# Mutating an Antibody Fv Against a Xylose Isomerase-like TIM Barrel Protein

The target was the xylose isomerase-like TIM barrel domain-containing protein from a Verrucomicrobiota bacterium.

Target sequence: MLDEIAAPHVGYWHDMGHIQIKENLGFLDHAEWLRTIAHRTIGCHMQDVNWPGQDHQPPFLGDMKLEPLTRLLPENCQIVWELSPRLSSEEVIQSRGIWKERFGE

Starting antibody Fv, heavy chain (HC) and light chain (LC), each numbered sequentially from its first residue: VH: EVQLLESGGGLVQPGGSLRLSCAASGISIFDYYYMYWVRQAPGKGLEWIGSIFSGSRTVTYYADSAKGRFTISRDNSKNTLYLQMNSLRAEDTAVYYCARDLGYYSGNDLLWGQGTLVTVSS VL: DIQMTQSPSSLSASVGDRVTITCQASESIRPAFLAWYQQKPGKAPKLLIYRASSLQSGVPSRFSGSGSGTDFTLTISSLQPEDFATYYCQQSSPSSPYWLTFGGGTKVEIK

A model of the two together, with the target as the first chain:
Amino acid sequence: MLDEIAAPHVGYWHDMGHIQIKENLGFLDHAEWLRTIAHRTIGCHMQDVNWPGQDHQPPFLGDMKLEPLTRLLPENCQIVWELSPRLSSEEVIQSRGIWKERFGE
Amino acid sequence: EVQLLESGGGLVQPGGSLRLSCAASGISIFDYYYMYWVRQAPGKGLEWIGSIFSGSRTVTYYADSAKGRFTISRDNSKNTLYLQMNSLRAEDTAVYYCARDLGYYSGNDLLWGQGTLVTVSS
Amino acid sequence: DIQMTQSPSSLSASVGDRVTITCQASESIRPAFLAWYQQKPGKAPKLLIYRASSLQSGVPSRFSGSGSGTDFTLTISSLQPEDFATYYCQQSSPSSPYWLTFGGGTKVEIK
């Protein structure tokens, strides 16, 4: 009898802004990274980025084509929004509205 | 070497139906990229018709001019995108292009097919 | 809906002329979502400029783009015979109900 003990998977949390900034600087391909790491991804710090490095922007109101990248996340991925405390209520409402339209949440 | 080739265009009477195909070659996957249909009436500009994205689930979007009449679908086993057009009208006469995103960041480079002509006329 | 109004609708110019084409959005859009395309008769559109001002690989440096907010410009610094074409601006802002919106086009004729 062999009891094969599978090593526990180390969970990866994807930082949407940090990785986009690395892509903007020419260090990697964001979509290819997401595909490569998908089997280990359990969560995502969600944000948008204004070119080239201004992060913590509300989703869909920055410079990223965010929807395709977000759809590369695993189906059960936890998504946590990383919003600037300087955002107006109108910006938050607009961002959440687009999100609900695209992802139904 | 990546190529999109539209087919299925032709002459059709008003009220008729037509299915356009967009065969991809040199690409092993359609998944996780947006695909588009864009049309151009003779002597007119470019008009977006709809989009499709297939990942863990499929999402489609349509222009108002296409909603309820046109349906975008795909067959991964044939590496082919489809546009089903029903209840065709004279104003649907156009060259129909398929296109594919080549990247995920804003200002995307699109790969375009060469187009297929649809003529809706009595 | 975001409308893209392009002007002029057509123009004629001589080889060597500076040509300016404008595109106005009905509401503010981020430059990241604005592109310019060239289309020659019988051909699919070809990307020239993305992010409003970034030159696509393989496109001659006589083409440039600028603008922000609602007003965007494509410039050809010294028109060449091969630049006979129709030019389109295109936006893909996620706040728009349409994924892609094209301007009406500007036909450039060489004298």

Every structure and effect described here was computed by a structure prediction model; none was measured in a binding experiment.

## 1. HC F53W, LC R30I and LC F33A

The first mutant combined F53W in CDR-H2 with R30I and F33A in CDR-L1. It was expected to be a far weaker binder, so the baseline stayed as it was. In the baseline, HC Phe53 lay against target Pro68 and Arg71, LC Arg30 formed a salt bridge with target Asp63 and a hydrogen bond to Asn50, and LC Phe33 covered Asp63 and Met64. The model could not place the mutant reliably, so no new contacts could be read. The much smaller Ala33 may have left Met64 poorly covered, but the three mutations were not separated.

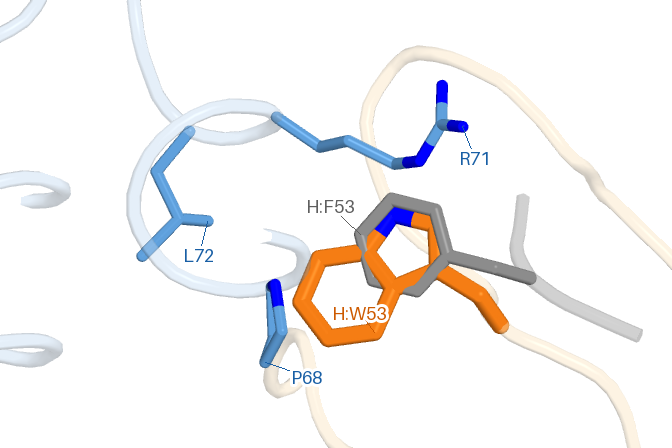
HC F53W beside target Pro68, Arg71 and Leu72, with the old side chain in gray, the new one in orange and the target's residues in blue. In every panel, a dashed line is a polar contact in that particular model; the text counts only contacts that most of the models share.

## 2. HC Y36L, LC R30P and LC S95T

This mutant carried Y36L in CDR-H1, R30P in CDR-L1 and S95T in CDR-L3. Computed binding was about level with the baseline, which was kept. HC Tyr36 had hydrogen-bonded to target Lys65, and Leu36 made no lasting contact. LC Pro30 likewise lost Arg30's links to Asn50, Gly62 and Asp63, while LC Thr95 settled against Ile98. Elsewhere, HC Tyr34 lost its hydrogen bond to Glu67 and HC Tyr104 its contacts with Ala31 and Pro68, but HC Phe53 reached Glu67 and HC Arg57 formed a salt bridge with Glu75. The gains may have offset the losses.

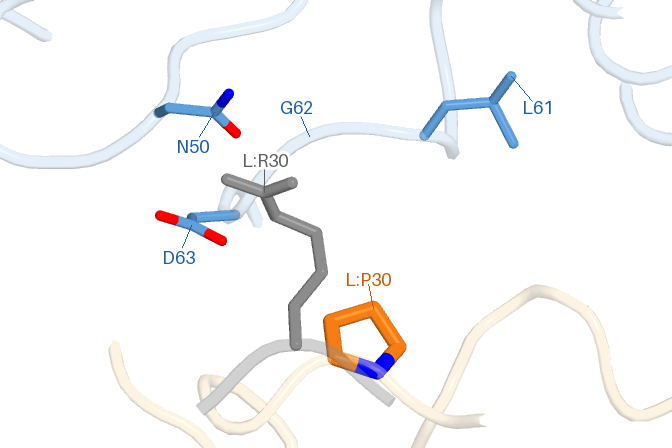
LC R30P beside target Asn50, Leu61, Gly62 and Asp63.

## 3. HC Y32K and LC F33L

Here Y32K in CDR-H1 was paired with F33L in CDR-L1. The modelled interface deteriorated severely, and the baseline did not change. HC Tyr32 had rested on target Leu72, and LC Phe33 on Asp63 and Met64. The mutant had no dependable predicted pose, so the fate of those contacts is unknown. A charged Lys is probably a poor partner for greasy Leu72, though LC F33L may have contributed as much.

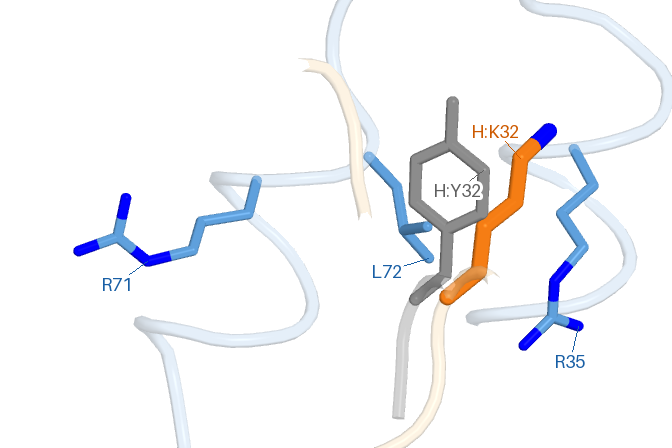
HC Y32K beside target Arg35, Arg71 and Leu72.

## 4. HC Y105R, LC A32N and LC R51F

Y105R in CDR-H3 was joined by A32N in CDR-L1 and R51F in CDR-L2. The mutant was predicted to diminish binding greatly, and it was not carried forward. HC Tyr105 had spread over target Gln20, Trp51, Asp63 and Met64; LC Ala32 had touched Asp63, and LC Arg51 had lain on Trp51. None of the replacements could be placed with confidence. Losing the aromatic ring at HC 105 is one plausible cause among the three mutations.

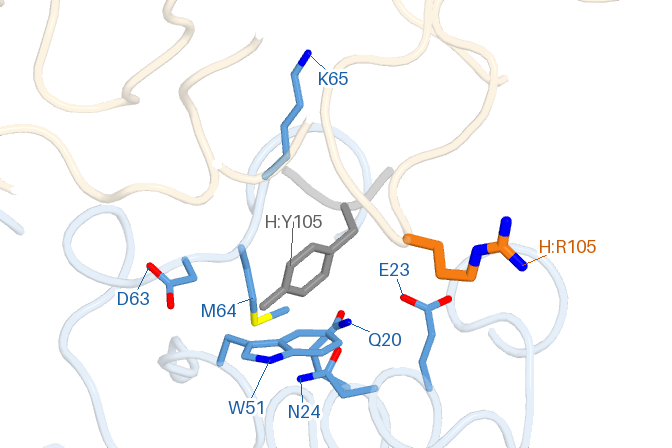
HC Y105R, laid onto the earlier design's pose, beside target Gln20, Glu23, Asn24, Trp51, Asp63, Met64 and Lys65.

## 5. HC V59D and LC S95K

This mutant joined V59D in CDR-H2 to S95K in CDR-L3. Computed binding went down sharply, leaving the baseline in place. HC Val59 had sat against target Arg71, while LC Ser95 had only grazed Gln94 and Ile98. The mutant's pose was too uncertain to show what replaced them. Asp59 might have been expected to attract Arg71, so charge at that position does not explain the result. The bulk of Lys95, where a small Ser had fitted, may have been a problem.

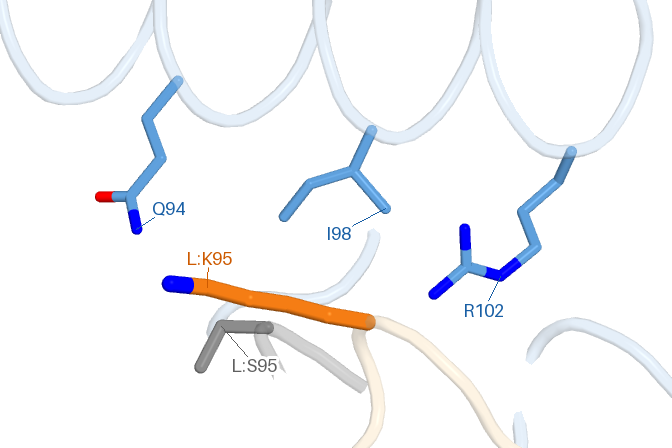
LC S95K beside target Gln94, Ile98 and Arg102.

## 6. HC S106Q and HC N108Q

Both mutations, S106Q and N108Q, fell in CDR-H3. The mutant was expected to be a weaker binder, by a plain margin, and the baseline was retained. HC Ser106 had no steady target contact before or after the change. HC Asn108 had brushed target Lys65, a touch that Gln108 lost, and nearby HC Tyr104 came away from Ala31. The longer Gln side chains may have disturbed the loop, but these small contact changes explain the result only in part.

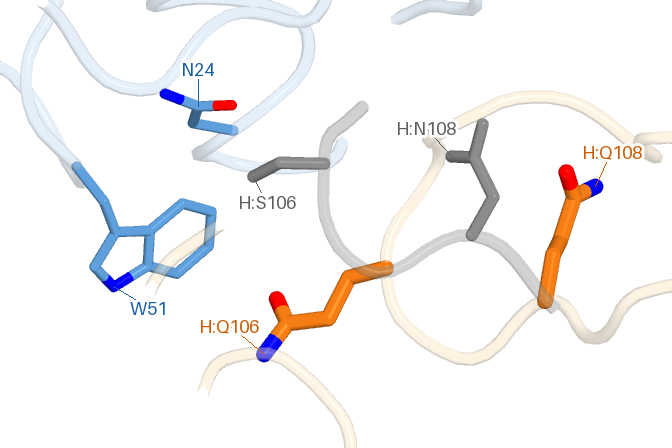
HC S106Q and N108Q, with the old binder laid onto the new pose, beside target Asn24 and Trp51.

## 7. HC S56R and HC Y104S

S56R in CDR-H2 was combined with Y104S in CDR-H3. The modelled interface improved plainly, and this mutant became the baseline. HC Ser56 had made no steady contact, whereas Arg56 came lightly against target Leu73, Pro74 and Glu75. HC Tyr104 had covered Ala31, Pro68 and Leu69; Ser104 gave that up for a slight touch on Lys65. The backbone of HC Asp31 also gained a hydrogen bond to Arg35. Arg56's positive charge probably suited acidic Glu75, but the contacts do not show why losing Tyr104 was tolerated.

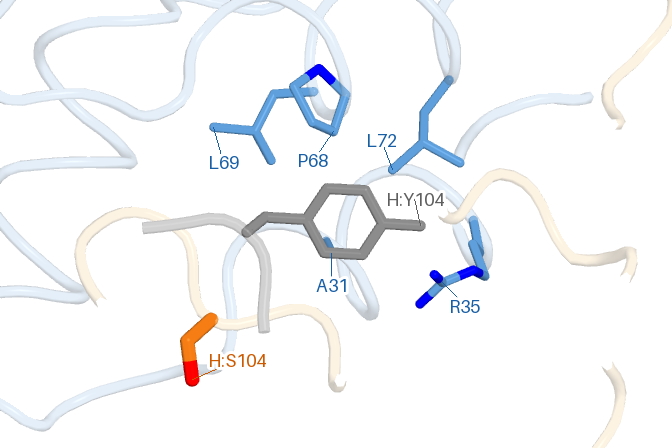
HC Y104S beside target Ala31, Arg35, Pro68, Leu69 and Leu72.

## 8. HC S28T and HC Y32G

S28T and Y32G both lay in CDR-H1. Together they were predicted to boost binding plainly, and both were carried forward in a new baseline. HC residue 28 had no steady target contact as either Ser or Thr. At HC 32, Tyr had rested on target Leu72; Gly gave up that contact, and its backbone hydrogen-bonded to Arg35 instead. With no side chain in the way, the loop may have come closer to Arg35.

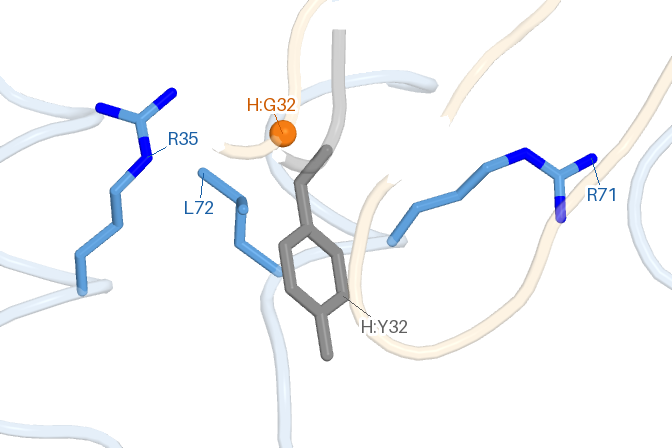
HC Y32G beside target Arg35, Arg71 and Leu72.

## 9. HC D31S and HC F53L

This mutant carried D31S in CDR-H1 and F53L in CDR-H2. Computed binding barely moved, and the baseline stood. The backbone of HC residue 31 kept its hydrogen bond to target Arg35 after the change to Ser. HC Phe53 had lain on Arg71, and Leu53 touched Glu67 and Pro68 as well. HC Arg57 gained a salt bridge with Glu75, and HC Asp101 met Lys65. Against that, HC Gly32 and Tyr33 lost their contacts with Arg35, and HC Tyr34 its hydrogen bond to Arg71. Gains and losses seem to have roughly balanced.

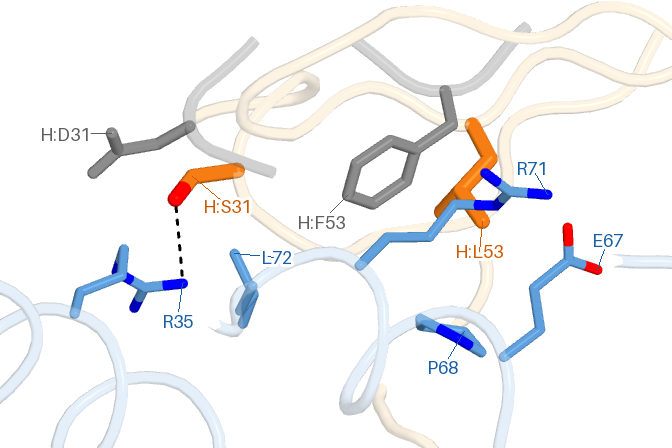
HC F53L and D31S beside target Arg35, Glu67, Pro68, Arg71 and Leu72.

## 10. HC G107S, LC R30K and LC S96T

G107S in CDR-H3 was made together with R30K in CDR-L1 and S96T in CDR-L3. The mutant was expected to be a plainly stronger binder and replaced the baseline. LC Lys30 kept all of Arg30's contacts: the hydrogen bond to target Asn50, the contact with Gly62 and the salt bridge with Asp63, as its positive charge would allow. LC Thr96 kept the backbone hydrogen bond to Arg102, and HC Ser107 still only skimmed Lys65. New hydrogen bonds ran from the HC Gly103 backbone to Arg35, from HC Ser104 to Asp29 and from HC Asn108 to Lys65, while the HC Asp31 backbone lost its own to Arg35.

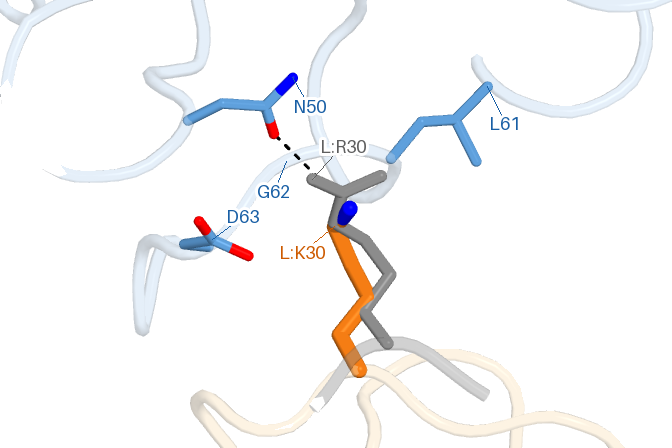
LC R30K beside target Asn50, Leu61, Gly62 and Asp63.

## 11. HC V59M, HC G103A and HC S106P

V59M in CDR-H2 was tested with G103A and S106P in CDR-H3. The modelled interface deteriorated severely, and the baseline was unchanged. HC Met59 met target Arg71 more lightly than Val59 had. HC Ala103 lost the Gly103 backbone hydrogen bond to Arg35, and HC Pro106 traded a faint touch on Glu23 for one on Lys65. The whole pose shifted: HC Tyr34 and Tyr61 lost hydrogen bonds to Arg71, and Tyr61 also lost one to Glu67. New contacts from HC Asp31 to Arg35 and HC Phe53 to Pro68 apparently did not compensate.

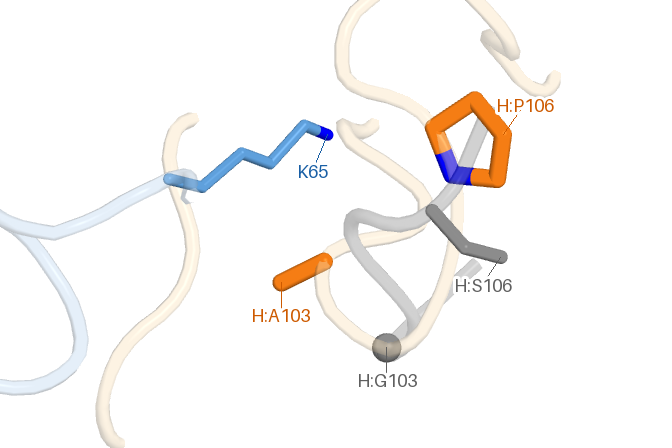
HC G103A and S106P, with the old binder laid onto the new pose, beside target Lys65.

## 12. HC Y34R and HC G103T

Y34R in CDR-H1 accompanied G103T in CDR-H3. Computed binding dropped by a large margin, so neither mutation was kept. HC Tyr34 had hydrogen-bonded to target Glu67 and Arg71; Arg34 instead sat close to Lys65, where like charges probably repelled. The backbone hydrogen bond of HC residue 103 moved from Arg35 to Lys65. As the pose shifted, HC Ser104 lost its bond to Asp29, HC Tyr61 its bond to Arg71 and HC Tyr105 its contact with Ala31, although HC Tyr33 gained a hydrogen bond to Asp29.

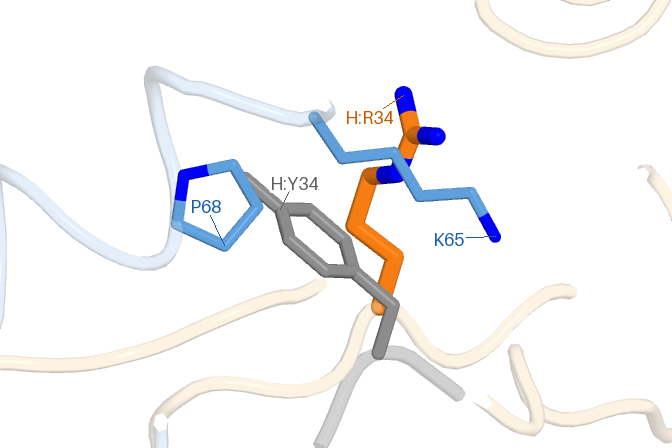
HC Y34R, with the old binder laid onto the new pose, beside target Lys65 and Pro68.

## 13. HC V59F and LC S95F

This mutant placed Phe at two positions, through V59F in CDR-H2 and S95F in CDR-L3. It was predicted to diminish binding greatly, and the baseline held. Locally, little looked wrong. HC Phe59 still lay on target Arg71, and LC Phe95 reached Phe60 and Ile98 and added a backbone hydrogen bond to Arg102. The pose shifted, however, and HC Tyr34 and Tyr61 lost hydrogen bonds to Arg71, as did the HC Gly103 backbone to Arg35. The added bulk may have forced that shift, though which Phe was responsible is unclear.

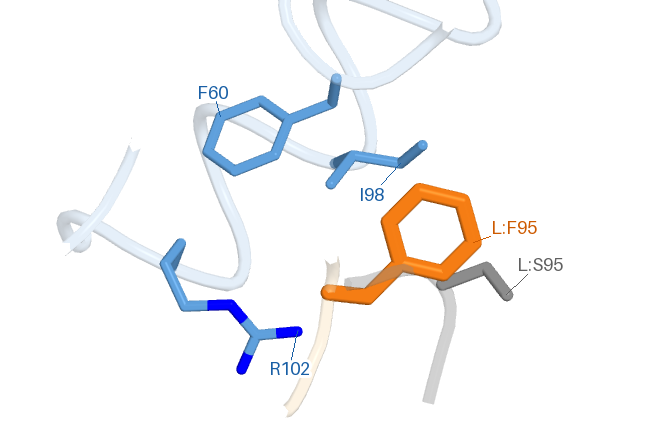
LC S95F beside target Phe60, Ile98 and Arg102.

## 14. HC S104Y, HC Y105I and HC S107W

Three mutations, S104Y, Y105I and S107W, changed CDR-H3 together. The mutant was expected to be a far weaker binder, and the baseline remained. HC Tyr105 had covered target Ala31, Lys65, Pro68 and Leu69, but Ile105 only grazed Asp29, perhaps because it lacked the reach of an aromatic ring. HC Tyr104 bonded to Asp29 through its backbone, where Ser104 had used its side chain. HC Trp107 gained contact with Lys65, while the HC Gly103 backbone lost its hydrogen bond to Arg35.

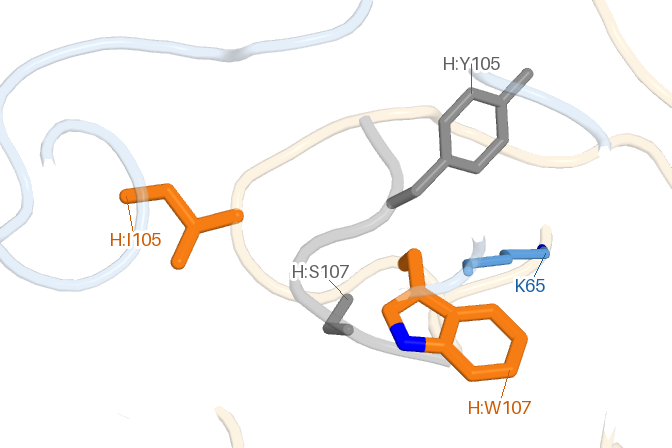
HC Y105I and S107W, with the old binder laid onto the new pose, beside target Lys65.

## 15. HC R56S and HC G103D

R56S in CDR-H2 was paired with G103D in CDR-H3. Computed binding fell steeply, and the baseline was kept. HC Arg56 had lain along target Glu75, which Ser56 hardly reached. HC Asp103 lost the backbone hydrogen bond to Arg35 and came near Asp29, where two negative charges would tend to repel. HC Ser104 also lost its hydrogen bond to Asp29. The one gain, a hydrogen bond from the LC Lys30 side chain to the backbone of Leu61, evidently did not make up for this in the model.

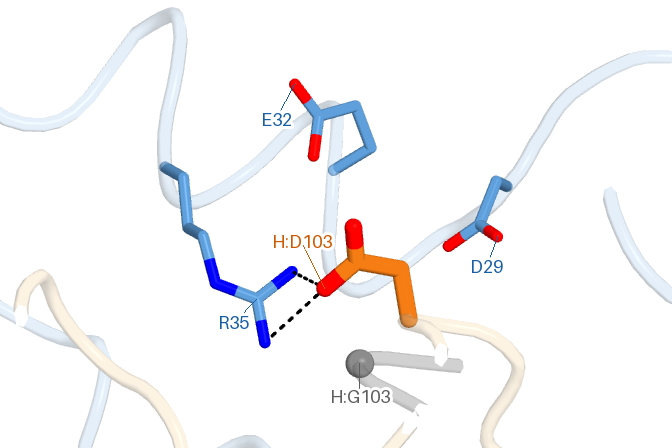
HC G103D beside target Asp29, Glu32 and Arg35.

## 16. LC F33Y and LC T96S

F33Y in CDR-L1 was combined with T96S in CDR-L3. The modelled interface became much worse, and the mutant was set aside. LC Phe33 had lain against target Asp63 and Met64; the Tyr33 side chain instead hydrogen-bonded to the backbone of Gly62 and Met64. LC Ser96 kept the backbone hydrogen bond to Arg102. These contacts do not explain so large a loss.

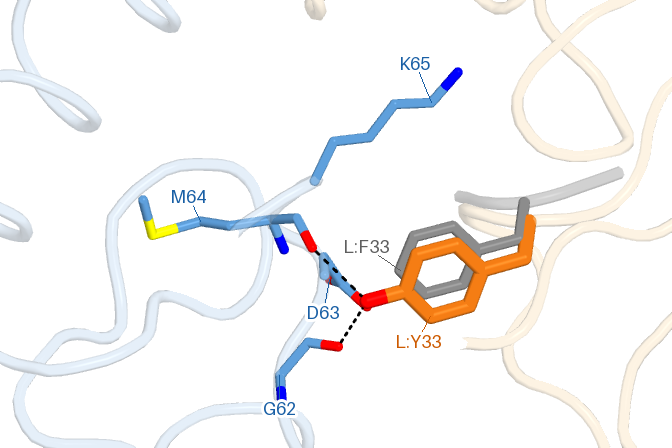
LC F33Y beside target Gly62, Asp63, Met64 and Lys65.

## The best design

The best design was the mutant from trial 10, which carried HC S28T, Y32G, S56R, Y104S and G107S with LC R30K and S96T. Its computed binding was far stronger than that of the starting Fv.

Final sequence: VH: EVQLLESGGGLVQPGGSLRLSCAASGITIFDGYYMYWVRQAPGKGLEWIGSIFSGRRTVTYYADSAKGRFTISRDNSKNTLYLQMNSLRAEDTAVYYCARDLGSYSSNDLLWGQGTLVTVSS VL: DIQMTQSPSSLSASVGDRVTITCQASESIKPAFLAWYQQKPGKAPKLLIYRASSLQSGVPSRFSGSGSGTDFTLTISSLQPEDFATYYCQQSSPSTPYWLTFGGGTKVEIK

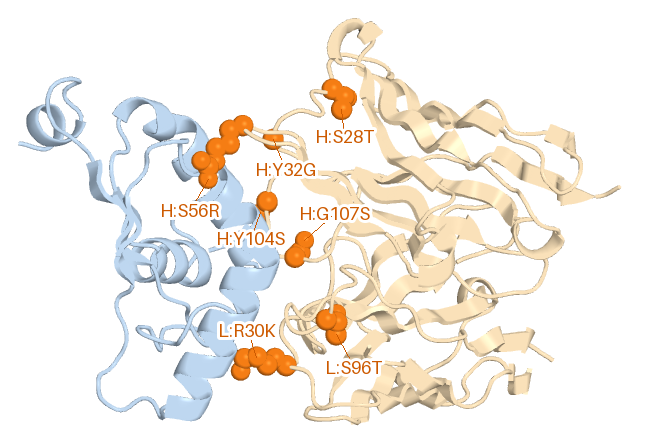
The whole final complex, with the target in pale blue, the binder in pale orange and the side chains that differ from the start as orange spheres.

## What this target wants from a binder

Every mutant carried at least two mutations, so these lessons describe what the predictions favored, not proven effects of single residues.

On the heavy chain, they favored Tyr34 and Tyr61, which hydrogen-bonded to target Glu67 and Arg71, and an aromatic Tyr105 over Ala31, Lys65, Pro68 and Leu69. Arg or Ile at 105 appeared only in much weaker mutants. HC 53 needed a hydrophobic side chain, and Leu served about as well as Phe. Val59 was best left alone, since Asp, Met and Phe all accompanied large losses. Gly suited 32 and 103, where the backbone bonded to Arg35; at 103, Ala, Thr and Asp all came with large losses. A positive charge at 56 suited Glu75, and a small polar Ser at 104 suited Asp29.

On the light chain, Lys30 paired well with Asp63 and Asn50, although the Pro30 mutant held level with its baseline. Phe33 appeared hard to replace, as Ala, Leu and Tyr all fared badly in combination. Position 95 tolerated Ser or Thr, while Lys and Phe accompanied large losses.

The predictions advised against positive charge near Lys65, negative charge near Asp29, and added bulk in tight spots such as LC 95.